# Substitutions in an antibody Fv against a PepSY domain-containing protein

The target is a PepSY domain-containing protein from an Elusimicrobiota bacterium.

Target sequence: MDVSDKAREVLAENTGFRMMRVSSVEKDEGFQNVEVDVLDDAAKPGGVVRTYKVAFDSAGALHGYSLVSYRLPRFRGETFRSRPCS

Starting Fv, numbered sequentially along each chain: VH: QVQLVQSGAEVKKPGSSVKVSCKASGGSISNYTVGWVRQAPGQGLEWVGSVLPVFGTTNYARKFQGRVTITADKSSNIAYMELTSLRFEDTAVYYCARDLNYNLKGPIFSFSLDMGVWGQGTTVTVSS VL: QSALTQPPSASGSPGQSVTISCTGTYNDGGSNRPVSWYQQHAGKVPKLMIFELSKRPSGVPDRFSGSKSGNTASLTVSGLQAEDEADYYCSSFGSSPFAVVFGGGTKLTVL

Modelled complex:
């Protein structure tokens, strides 16, 4: 499972958000840092886009995740759909 | 309601070490970030570091890197901060704090910067 | 990029509104960085008043509100009361989203 799939899974299991998109993957000092945008459509009319940073250590173990920013959707219809493979 | 009770005041000599405890009651610390914040006399709040006990992961402010160790014992519900090579400038009140137990849809496991429950503070005085 | 700047003091008369600023709070692209505000009365432990820029924990009166304009988060205390006299600190994450930074603090005086 690649790090982007692991990050989405971590957030889905721990936040319940379903609409998400990986916006960056960076490797820094042995960590893999995955930024994931989620749509929080219950927060207010039109939703709120929240960005989480999910960090994995050099062994691939979860270090943690944190909310790093939030914003209004940039345009009407900015959505993220989680699609299971099948 | 979670309460955090810290160990008592300490007077230490320069070059020694101190270990402050932070015992939680009325709720667990396992799934919450426990942070340590200090305040020197007449000064502002300064973050020292944190631990997320469920993962055992720690983060330390750069100025304390190499001198601080933050741990948690999940079974006893106690977090600890140990600061070594003490200097006069380390004289401060040291607080433990647990993150706020809420996220609109979020889990207990996230690192949180929102310290909602605070211990009473532990005065550490470094003097010769 | 993570230093948070607050004025060292602010003041107001009872019943007025006072705003305390915290500069250094935005990300690239106009995204809001989570900001928290703490109140500390002399000799007391800090108390979380605002988190995620504008949300109030249970038990915090709605006369405490948080907002932003550009790179500056603001705490507004409306209907100022004598017990609001305290030090106020903003906080956010530092260069890492797993590290905390505090502003230098603002002493609010009620005249």
């Amino acid at each position: 499972m690649d790090v982007s799939d692991k990050a989405r899974e971590v957030l889905a299991e721990n936040t319940g958000f379903r609409m998400m998109r990986v916006s960056s993957v960076e490797k820094d000092e042995g960590f893999q840092n995955v930024e994931v945008d989620v749509l929080d459509d219950a927060a207010k009319p039109g939703g709120v886009v929240r960005t989480y940073k999910v960090a994995f250590d050099s062994a691939g173990a979860l270090h943690g995740y944190s909310l790093v920013s939030y914003r209004l959707p940039r345009f009407r219809g900015e959505t993220f759909r989680s699609r299971p493979c099948s | 309601q979670v309460q955090l009770v810290q160990s008592g005041a300490e007077v230490k000599k320069p070059g020694s070490s101190v270990k402050v405890s932070c015992k939680a009651s009325g709720g667990s610390i396992s799934n919450y970030t426990v942070g340590w914040v200090r305040q020197a006399p007449g000064q502002g709040l300064e973050w020292v570091g944190s631990v997320l006990p469920v993962f055992g992961t720690t983060n330390y402010a750069r100025k304390f890197q190499g001198r601080v160790t933050i741990t948690a014992d999940k079974s006893s519900n106690i977090a600890y901060m140990e600061l070594t090579s003490l200097r006069f400038e380390d004289t401060a009140v040291y607080y433990c704090a647990r993150d706020l137990n809420y996220n609109l849809k979020g889990p207990i496991f996230s690192f949180s910067l929102d310290m909602g429950v605070w211990g009473q503070g532990t005065t550490v005085t470094v003097s010769s | 990029q993570s230093a948070l700047t607050q004025p060292p003091s602010a003041s107001g008369s009872p019943g007025q509104s006072v705003t305390i600023s915290c500069t250094g709070t935005y990300n690239d692209g106009g995204s809001n960085r989570p900001v928290s505000w703490y109140q500390q009365h002399a000799g007391k432990v800090p108390k979380l008043m605002i988190f995620e820029l504008s949300k109030r924990p249970s038990g915090v009166p709605d006369r405490f509100s948080g907002s932003k304009s550009g790179n500056t988060a603001s705490l507004t205390v409306s209907g100022l009361q004598a017990e609001d006299e305290a030090d106020y600190y903003c906080s956010s994450f530092g260069s890492s989203p797993f590290a905390v930074v505090f502003g230098g603090g603002t002493k609010l005086t009620v005249l």

Every structure and binding effect described here is predicted by computation, not measured.

## Design 1: VL p.Arg33Tyr

The predicted outcome of VL p.Arg33Tyr for engagement of the target is a loss. The substitution trades a flexible, positive side chain in CDR-L1 for a neutral aromatic one. The charge may matter, but neither this design nor the starting Fv can be placed reliably on the target, so no contacts can confirm it. The starting Fv remains the parent sequence, on which the next design is built.

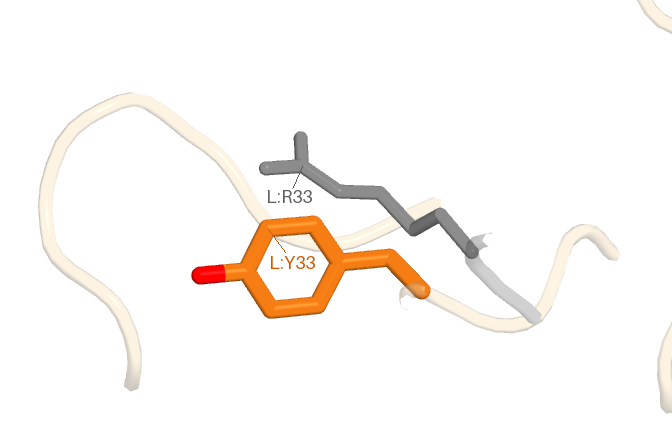
VL p.Arg33Tyr, with the old binder laid onto the new pose, the old side chain gray and the new one orange; target residues, blue in close-ups, are too distant to draw here. Throughout, dashed lines are the polar contacts of just the one model drawn; only those that persist from model to model count as bonds in the text.

## Design 2: VL p.Pro97Glu

With VL p.Pro97Glu, binding to the target drops, per the model. Glutamate adds a negative charge to CDR-L3 and removes proline's restraint on the backbone. Either could be costly, but the binding geometry is too uncertain to tell. Pro97 stays.

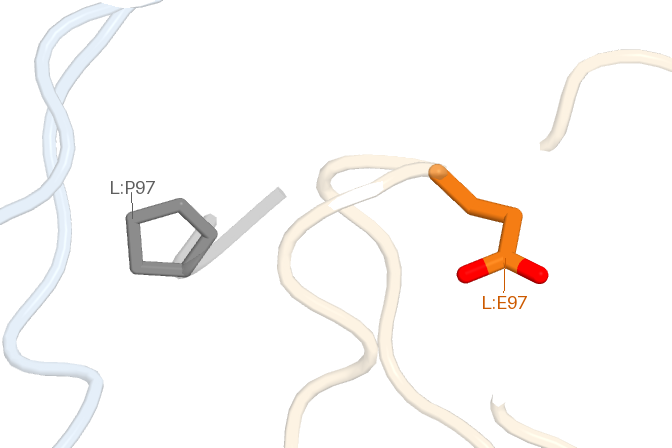
VL p.Pro97Glu, with the old binder laid onto the new pose and no target residue near enough to draw.

## Design 3: VH p.Phe109Asp/VL p.Arg33Leu

For predicted binding, VH p.Phe109Asp/VL p.Arg33Leu is harmful. A ring in CDR-H3 becomes a small acid, while CDR-L1 loses a positive charge. There are no trustworthy contacts to compare, and the two effects cannot be separated. Neither substitution is kept.

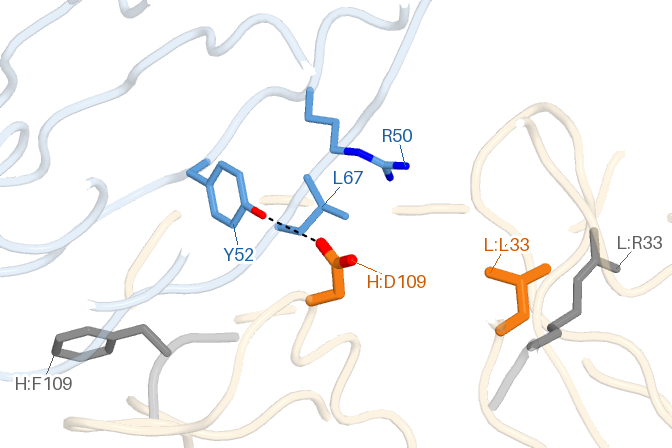
VH p.Phe109Asp/VL p.Arg33Leu with target Arg50, Tyr52 and Leu67, the old binder laid onto the new pose.

## Design 4: VL p.Pro34Ala/VL p.Phe98Leu

The computed outcome of VL p.Pro34Ala/VL p.Phe98Leu is a loss of engagement. Alanine allows the CDR-L1 backbone more freedom, and leucine replaces a flat ring in CDR-L3 with a smaller, branched group. The complex remains ill-defined and offers no explanation. The parent sequence is unchanged.

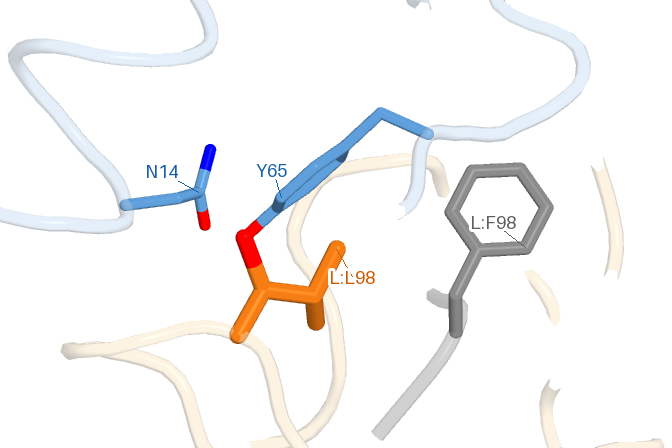
VL p.Phe98Leu with target Asn14 and Tyr65, the old binder laid onto the new pose.

## Design 5: VH p.Thr57Asn

With VH p.Thr57Asn, modelled binding holds about steady. One small polar residue replaces another in CDR-H2, and the Fv still has no dependable placement on the target. Thr57 is retained.

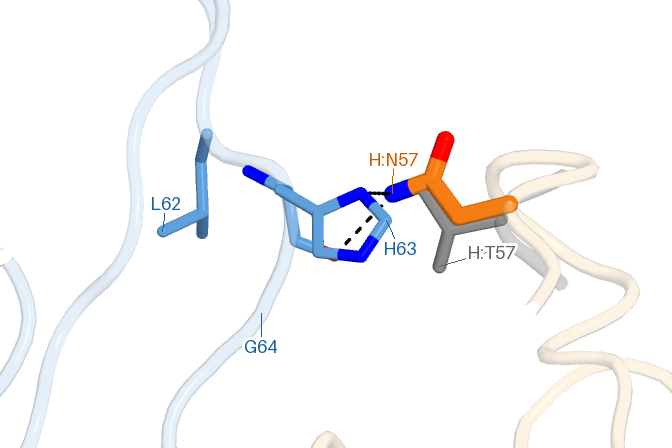
VH p.Thr57Asn beside target Leu62, His63 and Gly64.

## Design 6: VL p.Phe98Leu

For binding to the target, VL p.Phe98Leu alone is predicted to be harmful. Leucine is also hydrophobic, so the loss suggests that this CDR-L3 position needs phenylalanine's size or flat shape, although the contacts are still uncertain. Phe98 stays.

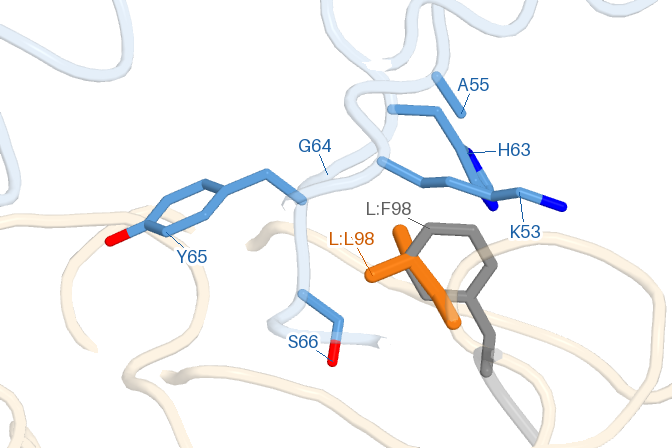
VL p.Phe98Leu among target Lys53, Ala55, His63, Gly64, Tyr65 and Ser66.

## Design 7: VH p.Ser110Pro

The predicted outcome of VH p.Ser110Pro is a large improvement in engagement. Where the serine version has no settled position, the Fv now docks in a defined way, with Pro110 of CDR-H3 resting against Tyr65 on a target strand. Proline offers a nonpolar ring that suits aromatic neighbours, and it restricts the backbone, which may hold this long loop in a useful shape. This design becomes the parent sequence.

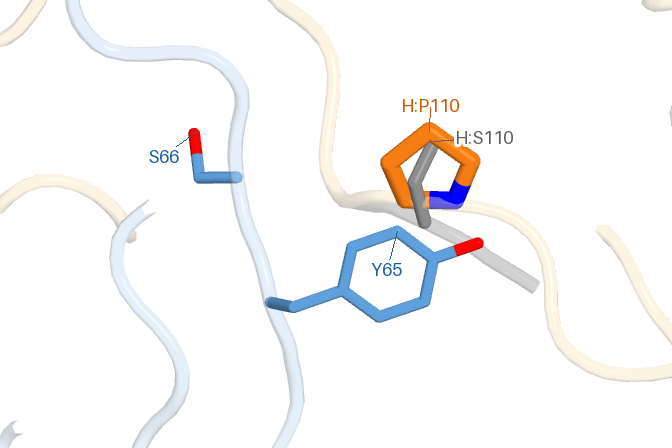
VH p.Ser110Pro beside target Tyr65 and Ser66.

## Design 8: VH p.Leu104Pro/VL p.Pro34Leu

With VH p.Leu104Pro/VL p.Pro34Leu, binding rises sharply, per the model. VH position 104, in CDR-H3, only grazes target Asn14 before and after. In CDR-L1, Pro34 lies against target Leu67 and Val68, whereas Leu34 also reaches Ser69 and Tyr70 and forms a backbone-to-backbone hydrogen bond with Val68. Unlike proline, leucine has a backbone NH, which may help it pair with the target strand.

Elsewhere, VH Phe111 gains contact with target Gly64, and VL Phe93 with target Ser66. VL Glu52 loses its salt bridge to target Arg50, and VL Pro97 leaves target Val68. The contacts point toward Leu34, but neither substitution is tested alone, so the credit belongs to the pair. Both enter the parent sequence.

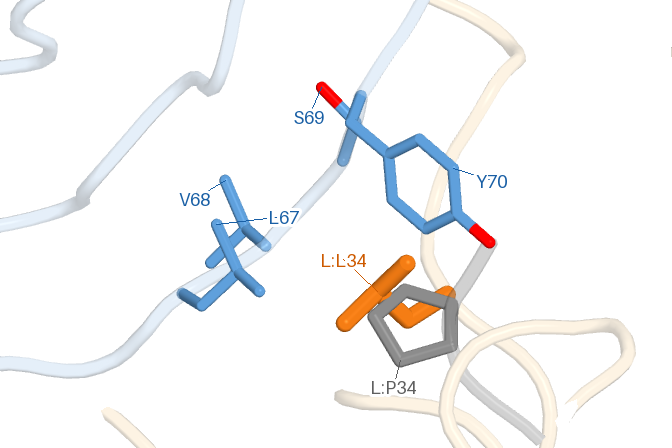
VL p.Pro34Leu alongside target Leu67, Val68, Ser69 and Tyr70.

## Design 9: VH p.Ile108Gly/VL p.Leu34Pro

For predicted binding, VH p.Ile108Gly/VL p.Leu34Pro is very harmful. In the parent sequence, Ile108 of CDR-H3 nestles against target Asn14, Leu62 and Tyr65, with backbone hydrogen bonds to Asn14 and Tyr65. Glycine removes that side chain and loosens the loop, while proline at VL 34 gives up leucine's reach and backbone NH. The Fv no longer docks reliably, and either change could be responsible. Both are discarded.

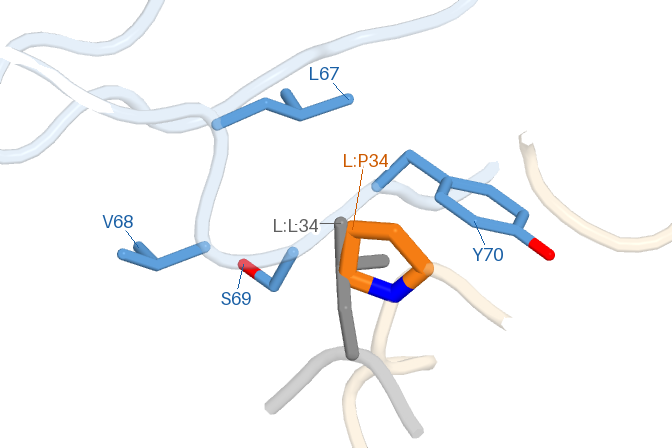
VL p.Leu34Pro alongside target Leu67, Val68, Ser69 and Tyr70.

## Design 10: VL p.Phe93Tyr

The computed outcome of VL p.Phe93Tyr is essentially no change in engagement. Either ring at this CDR-L3 position contacts target Ser66 and Val68. Tyrosine adds a hydrogen bond to Ser66, as does the backbone of VH Phe111. Polar groups must shed water to pair up, which may be why the new bonds bring no clear gain. Phe93 is retained.

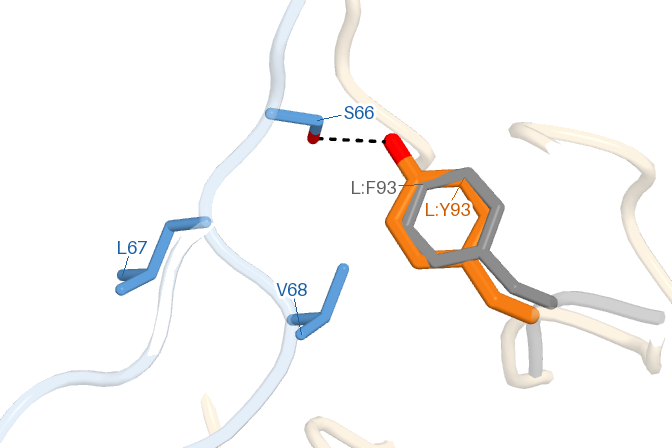
VL p.Phe93Tyr beside target Ser66, Leu67 and Val68.

## Design 11: VL p.Leu53Trp

With VL p.Leu53Trp, modelled binding rises. Leucine at this CDR-L2 position touches target Tyr70, and the broader tryptophan covers Ser69 as well. Nearby, the VL Asn32 backbone gains a hydrogen bond to target Ser69, and VL Arg33 settles against target Val68.

The VH Phe111 backbone also bonds to target Ser66, but that bond appears in design 10 without benefit. The fuller fit around target Val68 to Tyr70 is therefore the likelier cause. Trp53 joins the parent sequence.

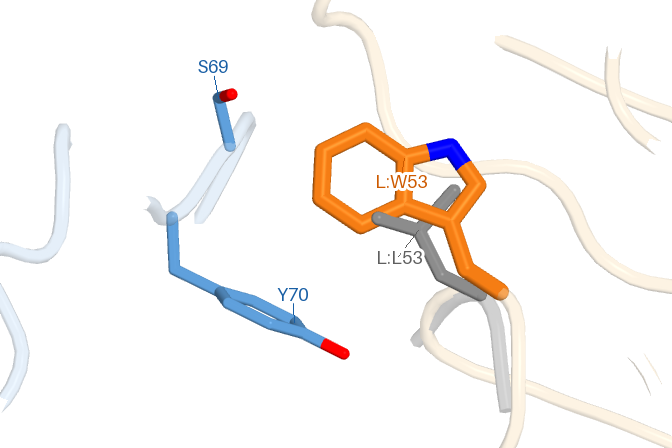
VL p.Leu53Trp beside target Ser69 and Tyr70.

## Design 12: VL p.Phe98Tyr

For binding to the target, VL p.Phe98Tyr is predicted to be very harmful. Phe98 of CDR-L3 sits among target Lys53, Ala55 and His63 through Ser66, and with tyrosine the complex loses its defined arrangement. The site plausibly lacks room or a suitable partner for the added hydroxyl. Since leucine also fares worse in the starting Fv, both shape and polarity seem to matter. Phe98 stays.

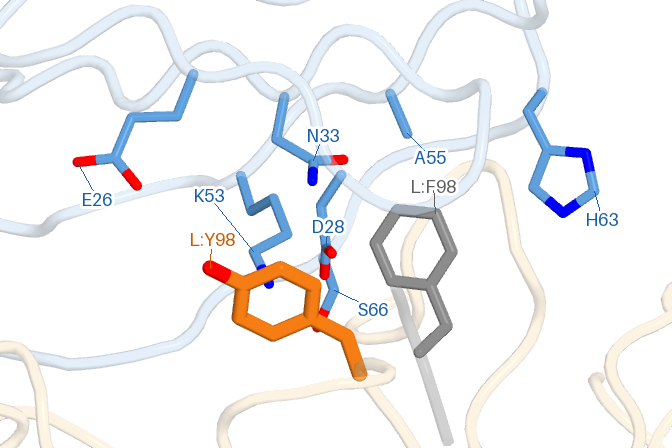
VL p.Phe98Tyr laid onto the earlier design's pose, with target Glu26, Asp28, Asn33, Lys53, Ala55, His63 and Ser66.

## Design 13: VH p.Phe109Thr

The predicted outcome of VH p.Phe109Thr is no appreciable change. Both residues merely brush target Tyr65, so the ring appears to contribute little, even though its CDR-H3 neighbours lie firmly against that tyrosine. The parent sequence keeps Phe109.

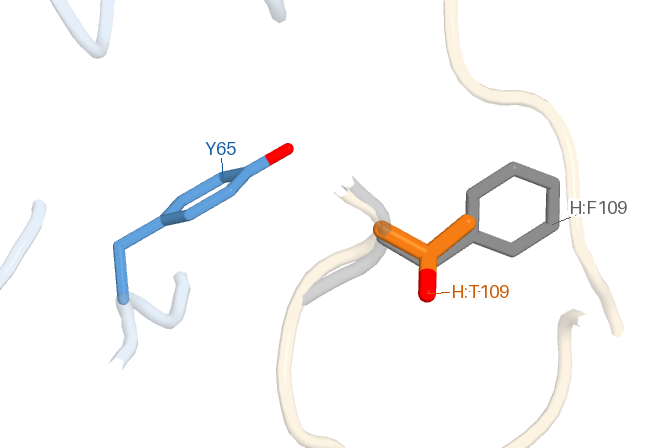
VH p.Phe109Thr near target Tyr65.

## Design 14: VH p.Pro107Lys

With VH p.Pro107Lys, binding holds roughly steady, per the model. Pro107 of CDR-H3 leans on Glu13 in a target helix. Lysine instead makes a backbone hydrogen bond to target Asn14, with no salt bridge to Glu13 despite the opposite charges. One modest contact seems to offset the other, and Pro107 is retained.

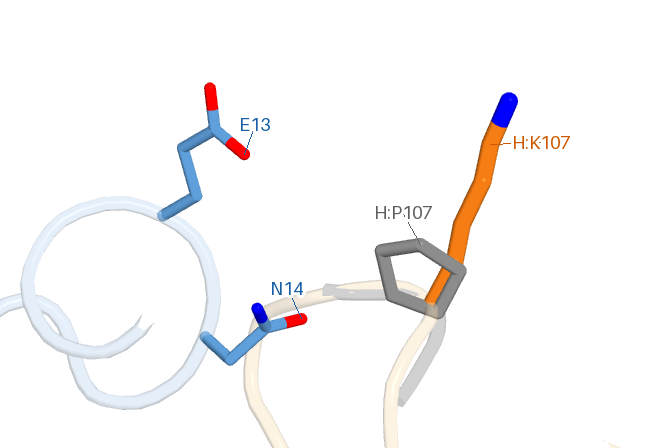
VH p.Pro107Lys beside target Glu13 and Asn14.

## Design 15: VL p.Arg33Gly

For computed binding, VL p.Arg33Gly is very harmful. Arg33 of CDR-L1 forms a salt bridge with target Glu35 and lies against target Val68, apparently outweighing its closeness to the positive target Lys53. Glycine can supply neither side-chain contact and may loosen the loop, and the Fv's placement becomes unreliable. The earlier losses with tyrosine, and with leucine as part of a pair, also fit a preference for arginine. Arg33 stays.

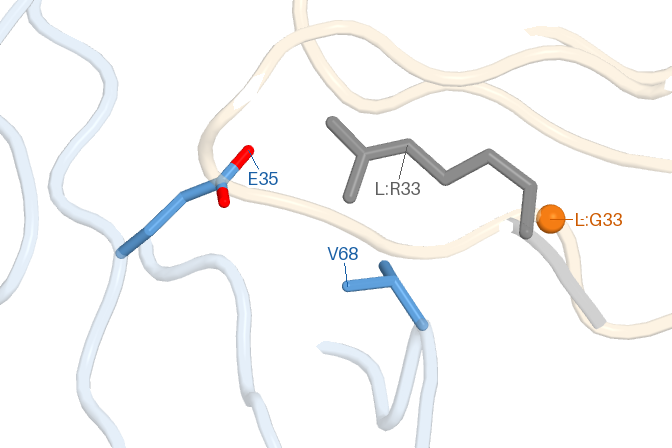
VL p.Arg33Gly laid onto the earlier design's pose, with target Glu35 and Val68.

## The resulting Fv

Design 11 is the best overall, carrying VH p.Leu104Pro/VH p.Ser110Pro/VL p.Pro34Leu/VL p.Leu53Trp. Its interface is modelled with confidence, and it is predicted to bind far better than the starting Fv.

Final sequence: VH: QVQLVQSGAEVKKPGSSVKVSCKASGGSISNYTVGWVRQAPGQGLEWVGSVLPVFGTTNYARKFQGRVTITADKSSNIAYMELTSLRFEDTAVYYCARDLNYNPKGPIFPFSLDMGVWGQGTTVTVSS VL: QSALTQPPSASGSPGQSVTISCTGTYNDGGSNRLVSWYQQHAGKVPKLMIFEWSKRPSGVPDRFSGSKSGNTASLTVSGLQAEDEADYYCSSFGSSPFAVVFGGGTKLTVL

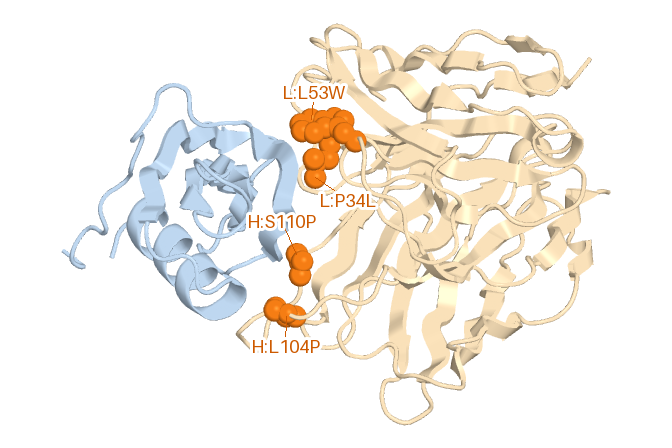
The whole final complex, with the target pale blue, the binder pale orange and side chains that differ from the start as orange spheres.

## What this target wants from a binder

The predictions favor a binder that follows the target strand from His63 to Tyr70, combining backbone hydrogen bonds with close nonpolar packing. Around target Tyr65, they favor a hydrophobic VH Ile108, a rigid VH Pro110 and backbone pairing by VH Phe111. Toward target Tyr70, they favor an aliphatic VL Leu34 that pairs with target Val68, and a broad aromatic VL Trp53. VL 98 is best left as phenylalanine, and VL 33 as an arginine that can reach target Glu35.

Polar contacts complete the modelled site, although their individual value is not established. VH Thr57, Thr58 and Asn59 bond to target His63, the VH Lys105 backbone pairs with target Asn14, and framework VH Arg62 forms a salt bridge with target Glu29.

VH 57, 107 and 109 and VL 93 tolerate the single substitutions tried, without predicted gain. The predictions disfavor shrinking VL Phe98 or adding a hydroxyl to it, replacing VL Arg33, putting glutamate at VL 97, and combining glycine at VH 108 with proline at VL 34.